# Mutations in a minibinder against an Achromobacter transcriptional regulator

The target was a transcriptional regulator from Achromobacter.

Target sequence: MQPEQQPTSKPRFLSKSAIDQCMTFRDAVRLAYQNRVRQHMTQATFAEEIGAYAPHVSQWLHSEPIDKHGNKRADLPAALIPAVEKALGNHAISQFLTRQGLLHLMEEMAWAMSNT

Starting binder sequence: SDKKKLELILKIVKIAKKWLKGFKKSLEKRIKENDDSDDEEEWEEMSETYKDTKKEVYKKAYKLVKKNLGEEGAKLFKKEWKKL

Predicted complex (target, then binder):
Amino acid sequence: MQPEQQPTSKPRFLSKSAIDQCMTFRDAVRLAYQNRVRQHMTQATFAEEIGAYAPHVSQWLHSEPIDKHGNKRADLPAALIPAVEKALGNHAISQFLTRQGLLHLMEEMAWAMSNT
Amino acid sequence: SDKKKLELILKIVKIAKKWLKGFKKSLEKRIKENDDSDDEEEWEEMSETYKDTKKEVYKKAYKLVKKNLGEEGAKLFKKEWKKL
Repeated sequence: MQPEQQPTSKPRFLSKSAIDQCMTFRDAVRLAYQNRVRQHMTQATFAEEIGAYAPHVSQWLHSEPIDKHGNKRADLPAALIPAVEKALGNHAISQFLTRQGLLHLMEEMAWAMSNT
Repeated sequence: SDKKKLELILKIVKIAKKWLKGFKKSLEKRIKENDDSDDEEEWEEMSETYKDTKKEVYKKAYKLVKKNLGEEGAKLFKKEWKKL
């Protein structure tokens, strides 16, 4: 197969490389939003679709976790993750959490090996 | 010693199997909760994601077993993994 054009729609599961570059949960939420299927979706529309307060959405998506006054910006509440992924059309947040879980799995196996 | 090696290998397989089973169930639940849960493309992407993750778990566990139990341990791990 030699497609000259790739499908223009964003994938629902992002590449391992993209997920691996996320260092924090905030990184993953921002990545999910950046790769939303409906690229013209505004933060206001996104907030409405997931039943969230738009200023909170703005905080979740900010690149800096601490504002200029030293106050911590809000992170996406875990309970909203399914709604967010549905609205954005991808599973980037879940993929990031799985990556963290895989790291913990490896730690568990290593511990089991060393405690014989 | 060989009995101890087998017991440890089976423990590693069990830990990985349990984790993968939970992971697969979480993926299926997420897709079923979607309004268009009969989207064949999403199910195919989920299937590929699961297969890729299972392969990664295998590779990492194989490397860990080989490092700790040598080549013979790794071969036994591969054999037990195939029963999964």

All structures and binding effects described here were predicted computationally, not measured.

## K11W, R30I, E45W and E56Y

The K11W/R30I/E45W/E56Y variant was predicted to bind far less tightly than the parent sequence. It could not be placed reliably on the target. Binder Arg30 and Glu56 had formed salt bridges with target Glu85 and Arg99, respectively, and binder Glu45 had hydrogen-bonded to the backbone of target Arg12 and Phe13. Losing these polar partners may have mattered, but no mutation was isolated.

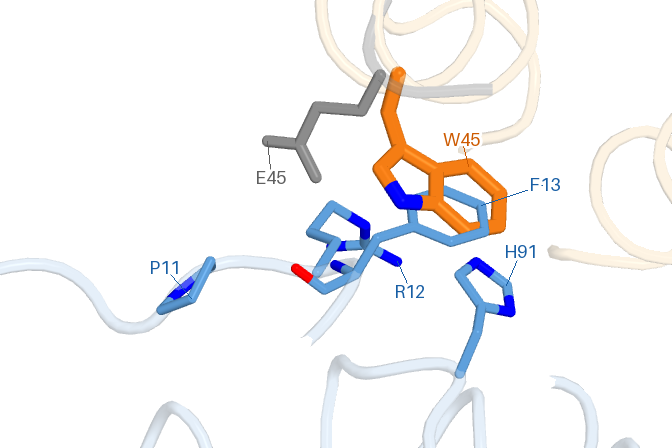
E45W laid onto the parent's pose, with the old side chain gray, the new one orange, and target Pro11, Arg12, Phe13 and His91 blue. In every panel, a dashed line is a polar contact in that particular model; only those that persist from model to model count as bonds in the text.

## A61L

Given A61L, the variant was expected to fall short of the parent sequence in binding. Ala61, in binder helix 2, lay against target Met109, and leucine reached target Met106 as well. Binder Ile15 and Val57, however, lost contact with target Glu108 and Leu105, respectively. Although other contacts formed, the added bulk may have disturbed a close fit.

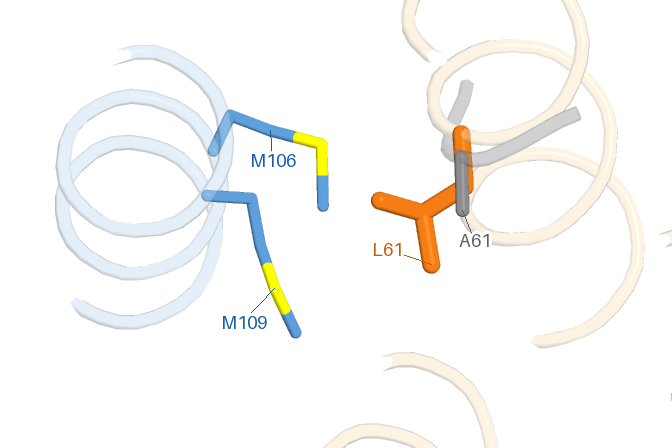
A61L with target Met106 and Met109.

## I15V, E56H, L64I and L69Y

With I15V, E56H, L64I and L69Y, modelled binding dropped sharply. No dependable complex emerged, so the cause remained uncertain. Binder Ile15, Leu64 and Leu69 had covered target Glu108, Met109, Ala110 and Met113. The mutations reshaped this hydrophobic cover while removing the carboxylate paired with target Arg99.

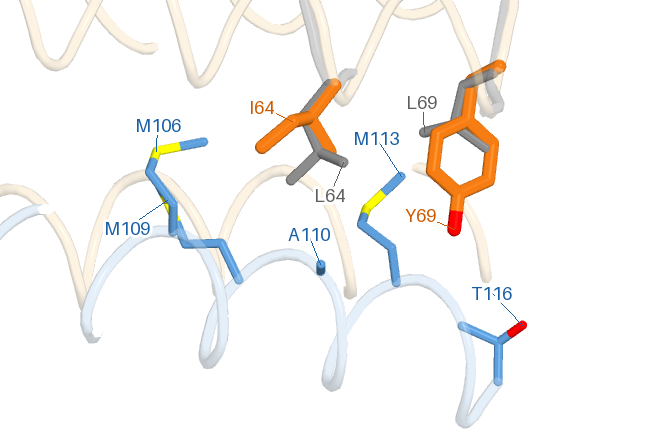
L64I and L69Y laid onto the parent's pose, with target Met106, Met109, Ala110, Met113 and Thr116.

## W19Y, E42Q, L64I and N68S

The W19Y/E42Q/L64I/N68S variant was predicted to bind much more weakly than the parent sequence. Binder Tyr19 kept the tryptophan's contacts with target Gly101, Leu102 and Leu105, and binder Ile64 and Ser68 still met target Met113. Neutral Gln42 of the binder, however, lost the salt bridge to target Arg12 and the hydrogen bond to target His91, and binder Thr49 left target Phe13. A looser hold on this target loop may have contributed.

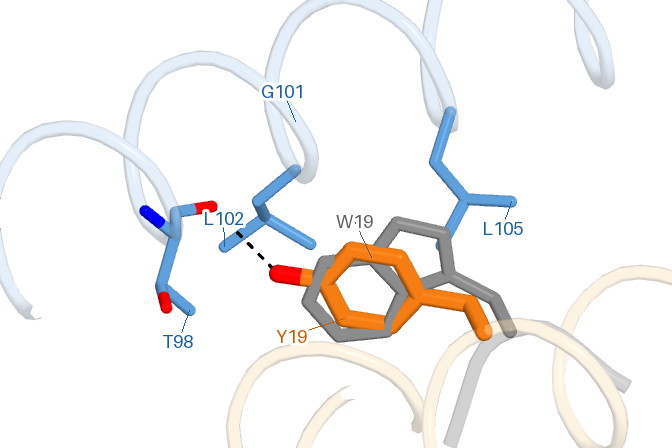
W19Y with target Thr98, Gly101, Leu102 and Leu105.

## A16Y

Given A16Y, expected binding fell far below that of the parent sequence. Ala16, in binder helix 1, had only grazed target Leu105 and Met109, yet the tyrosine variant had no credible binding mode. The position probably lacked room for an aromatic ring, illustrating how a residue with little contact can still be restricted in size.

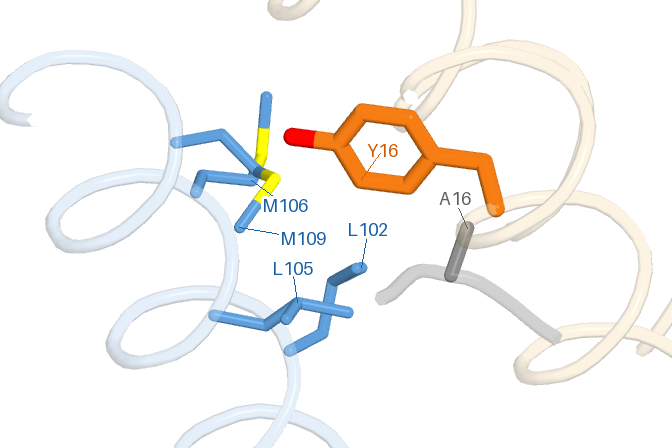
A16Y with target Leu102, Leu105, Met106 and Met109.

## I12V

With I12V, modelled binding held about steady. Valine in binder helix 1 rested against target Met109 and Met113, as isoleucine had. These flexible methionines apparently accommodated a partner one carbon smaller, but the mutation was not retained.

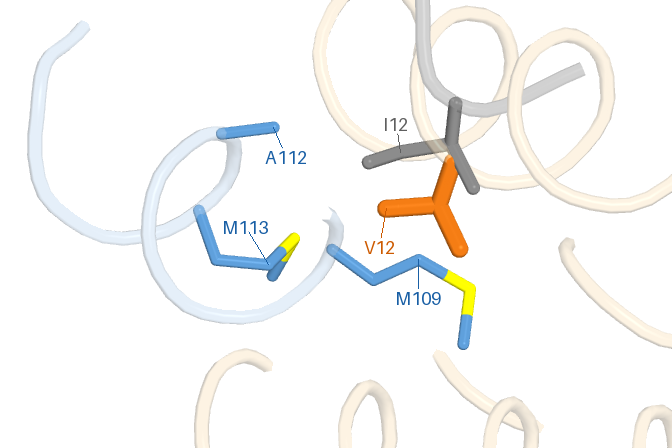
I12V with target Met109, Ala112 and Met113.

## K4Y

The K4Y variant was predicted to bind about as well as the parent sequence. Near the binder's N-terminus, lysine and tyrosine both contacted only Thr116, the target's last residue. An aromatic ring seemed to add little at this edge.

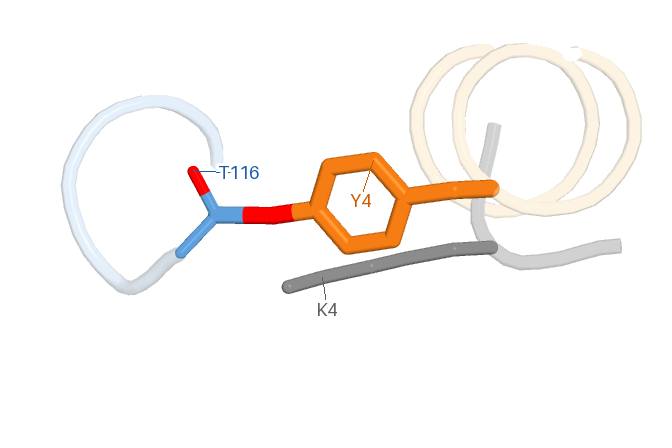
K4Y with target Thr116.

## W19I, D35W, L64I and N68V

Given W19I, D35W, L64I and N68V, the variant was expected to bind far more poorly than the parent sequence. Its position on the target was unresolved. Binder Trp19 had spanned target Thr98, Gly101, Leu102 and Leu105, a surface isoleucine would probably cover less fully, and Asp35 in the binder's loop had formed a salt bridge with target Lys86. The individual effects could not be separated.

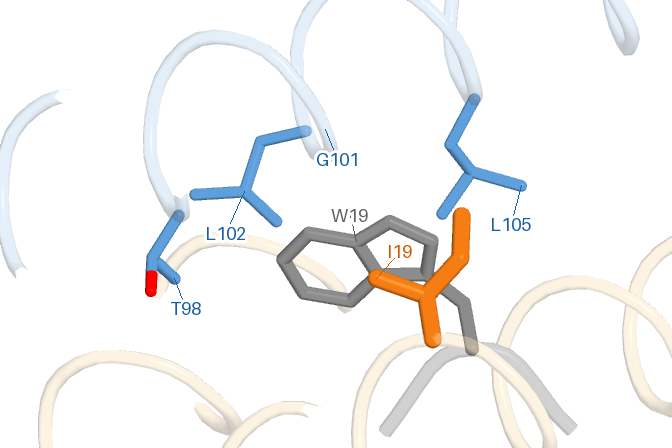
W19I with target Thr98, Gly101, Leu102 and Leu105.

## K11E

K11E left computed binding essentially unchanged. Lys11, in binder helix 1, had leaned on target Ala112, whereas glutamate only brushed it. Tolerance of the reversal suggested that neither this contact nor the positive charge contributed much.

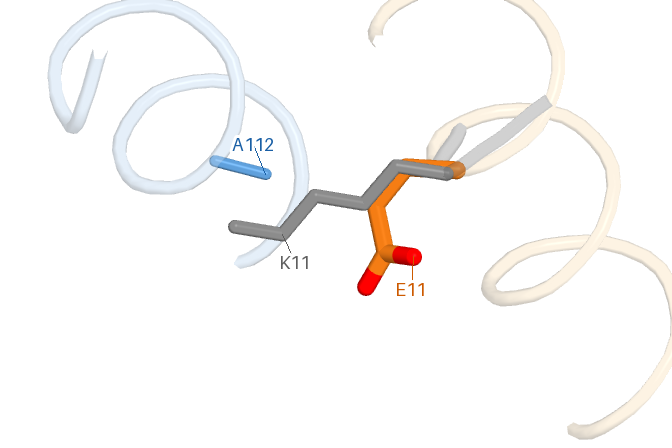
K11E with target Ala112.

## K4E

The K4E variant was predicted to bind about as tightly as the parent sequence. Binder Glu4 lost the lysine's contact with target Thr116 and found no lasting replacement. Together with K4Y, this implied that the contact was dispensable.

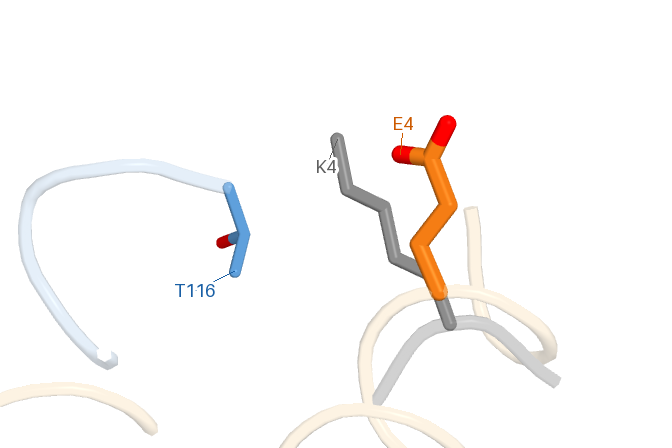
K4E with target Thr116.

## I12M, E42D, E56M and A61I

Given I12M, E42D, E56M and A61I, expected affinity fell far short of the parent sequence's. Binder Met12 preserved packing against target Met109 and Met113. The binder's shorter Asp42 no longer engaged target Arg12 or His91, its Met56 lacked the salt bridge to target Arg99, and its Ile61 added bulk beside target Met106 and Met109, as A61L had. Any of these changes could have contributed.

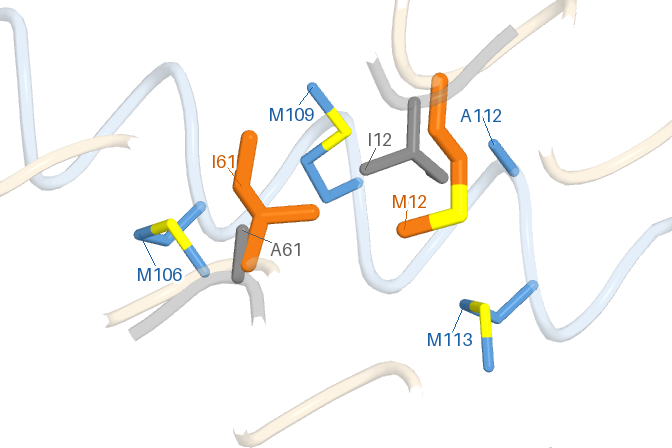
I12M and A61I with target Met106, Met109, Ala112 and Met113.

## K11W, W19F, E45W and E56F

With K11W, W19F, E45W and E56F, modelled binding fell steeply. No trustworthy pose showed the new contacts. Aromatic residues again replaced the binder glutamates that had engaged target Arg99 and the target's Arg12–Phe13 backbone, while the ring facing target Leu102 and Leu105 shrank. Hydrophobic bulk was plausibly a poor substitute for those polar interactions.

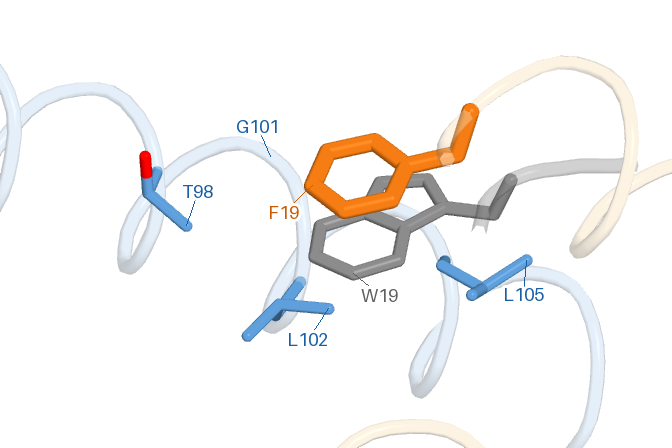
W19F with target Thr98, Gly101, Leu102 and Leu105.

## E7A

The E7A variant was predicted to bind much like the parent sequence, which therefore remained the starting design. Neither glutamate nor alanine at this site in binder helix 1 made persistent contact with the target.

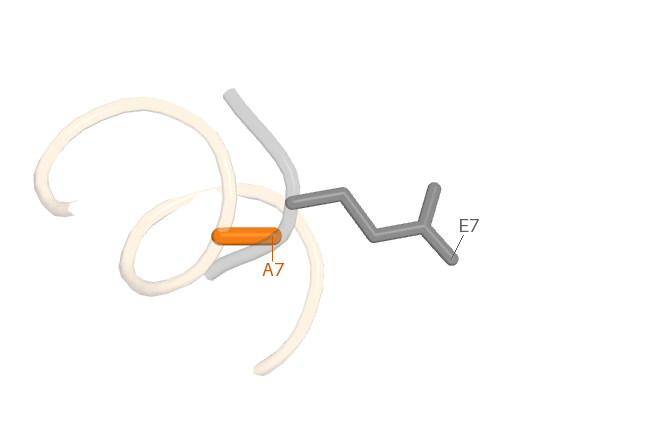
E7A, with no target residue close enough to be drawn.

## I15M

Given I15M, the variant was expected to surpass the parent sequence in binding, and the mutation was carried forward. Met15, in binder helix 1, contacted target Glu108 and Met109 just as isoleucine had, while binder Val57 lost contact with target Leu105. The contacts alone did not explain the gain. An unbranched, flexible side chain may have fitted the surface better, and methionine also generally favors helices.

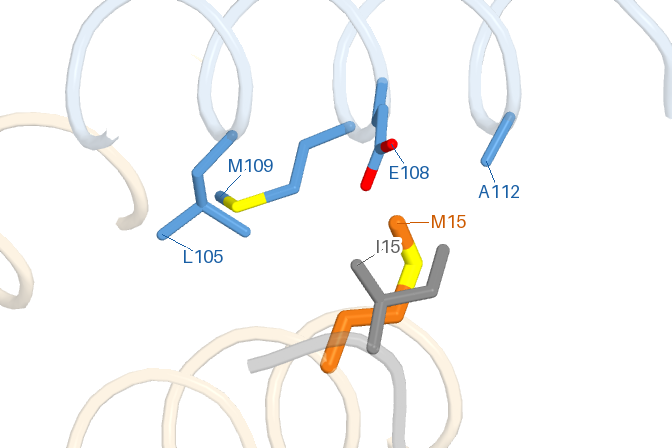
I15M with target Leu105, Glu108, Met109 and Ala112.

## M15L, T49I, K60W and V65L

With M15L, T49I, K60W and V65L, modelled binding dropped relative to the new parent sequence. Binder Leu15 only skimmed target Leu105 and Glu108 and no longer met target Met109, consistent with a benefit from methionine's reach. Binder Ile49 and Trp60 kept their predecessors' partners, target Phe13 and Met106, and binder Leu65 settled against target Met113. Binder Glu42 also lost its hydrogen bond to target His91, so M15L could not be singled out.

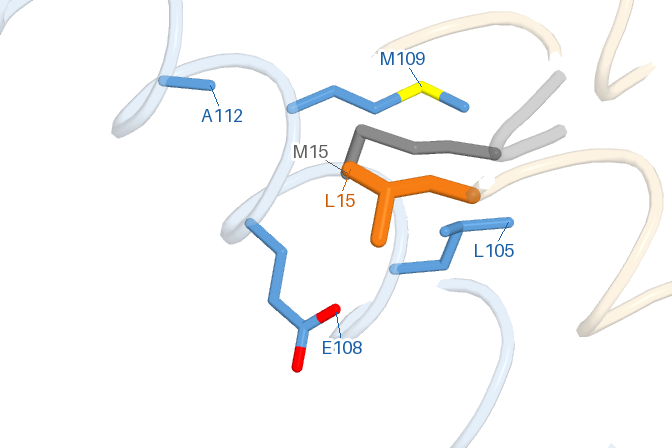
M15L with target Leu105, Glu108, Met109 and Ala112.

## S26F, N34S, D35T and K60R

The S26F/N34S/D35T/K60R variant was predicted to bind more tightly than the parent sequence, and all four mutations were retained alongside I15M. In binder helix 1, Ser26 had made no lasting contact, whereas phenylalanine lay across target Ser94 and Thr98. Binder Ser34 contacted target Lys86 and hydrogen-bonded to target His91, both of which asparagine had scarcely reached.

Binder Thr35, like the parent's aspartate, had no stable partner. Binder Arg60 kept the contact with target Met106 but sat near the similarly charged target Arg99. The added helix 1 contacts offered a plausible explanation, although none of the mutations was tested alone.

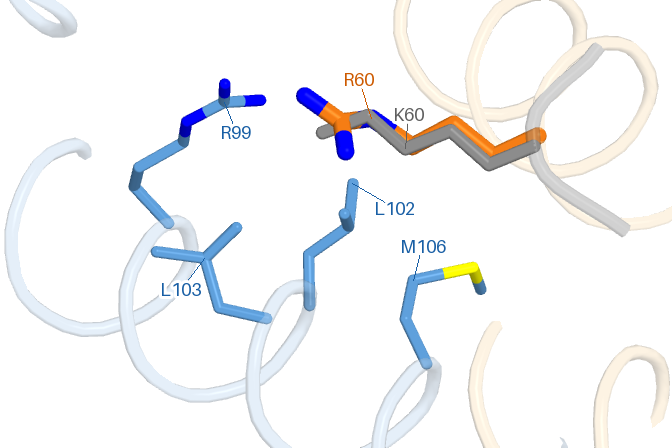
K60R with target Arg99, Leu102, Leu103 and Met106.

## L27H

Given L27H, the variant was expected to exceed the parent sequence in affinity, and the mutation was kept. Leu27, in binder helix 1, had contacted only target Phe13. Histidine preserved that contact, reached target Ser94, Gln95 and Thr98, and hydrogen-bonded to the threonine. A ring able both to pack and to hydrogen-bond probably suited this partly polar site, apparently outweighing the loss of the hydrogen bond between binder Ser34 and target His91.

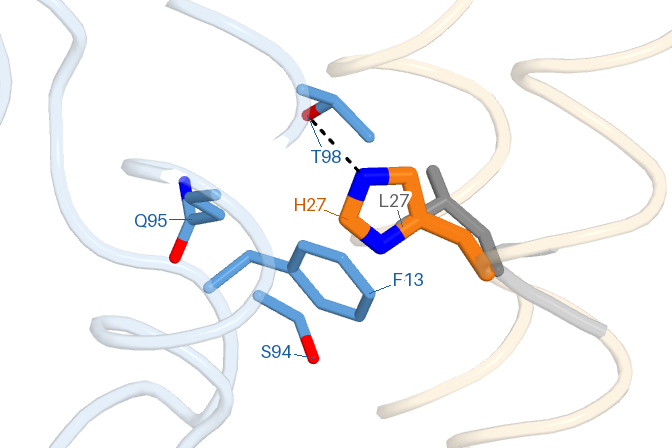
L27H with target Phe13, Ser94, Gln95 and Thr98.

## I15M, S26F, L27H, N34S, D35T and K60R combined

The best design carried these six mutations. Its interface was modelled with confidence, and its predicted binding was far better than that of the starting design.

Final binder sequence: SDKKKLELILKIVKMAKKWLKGFKKFHEKRIKESTDSDDEEEWEEMSETYKDTKKEVYKRAYKLVKKNLGEEGAKLFKKEWKKL

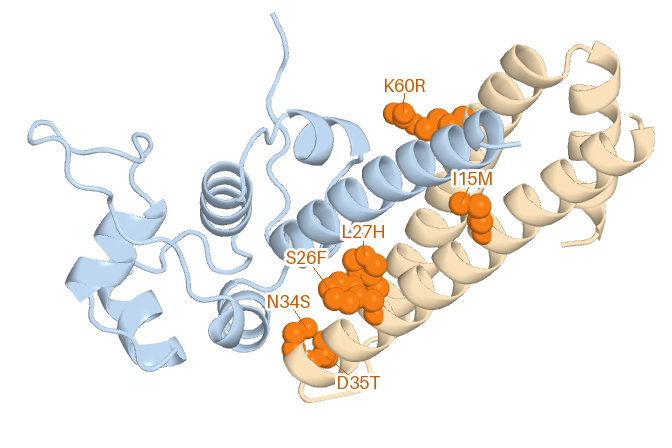
The final complex, with the target pale blue, the binder pale orange and side chains that differ from the start as orange spheres.

The predictions favored closely fitted hydrophobic side chains along the target helix from Thr98 to Met113. Binder Leu8, Ile12, Met15, Leu64 and Leu69 covered target Met109 and Met113, with methionine preferred at position 15 and valine tolerated at 12. Binder Trp19 covered target Gly101, Leu102 and Leu105, while binder Phe23 and Phe26 met target Thr98. Beside them, the predictions preferred a hydrogen-bonding histidine to leucine at binder position 27.

The favored designs also kept three binder glutamates: Glu42 against target Arg12 and His91, Glu45 against the target's Arg12–Phe13 backbone, and Glu56 against target Lys16 and Arg99. Every variant replacing one of these or binder Trp19 had much weaker predicted binding, although always with other mutations present. The clearest changes to avoid were bulky replacements of binder Ala16 and Ala61, while those tried at peripheral binder positions 4, 7 and 11 made little predicted difference.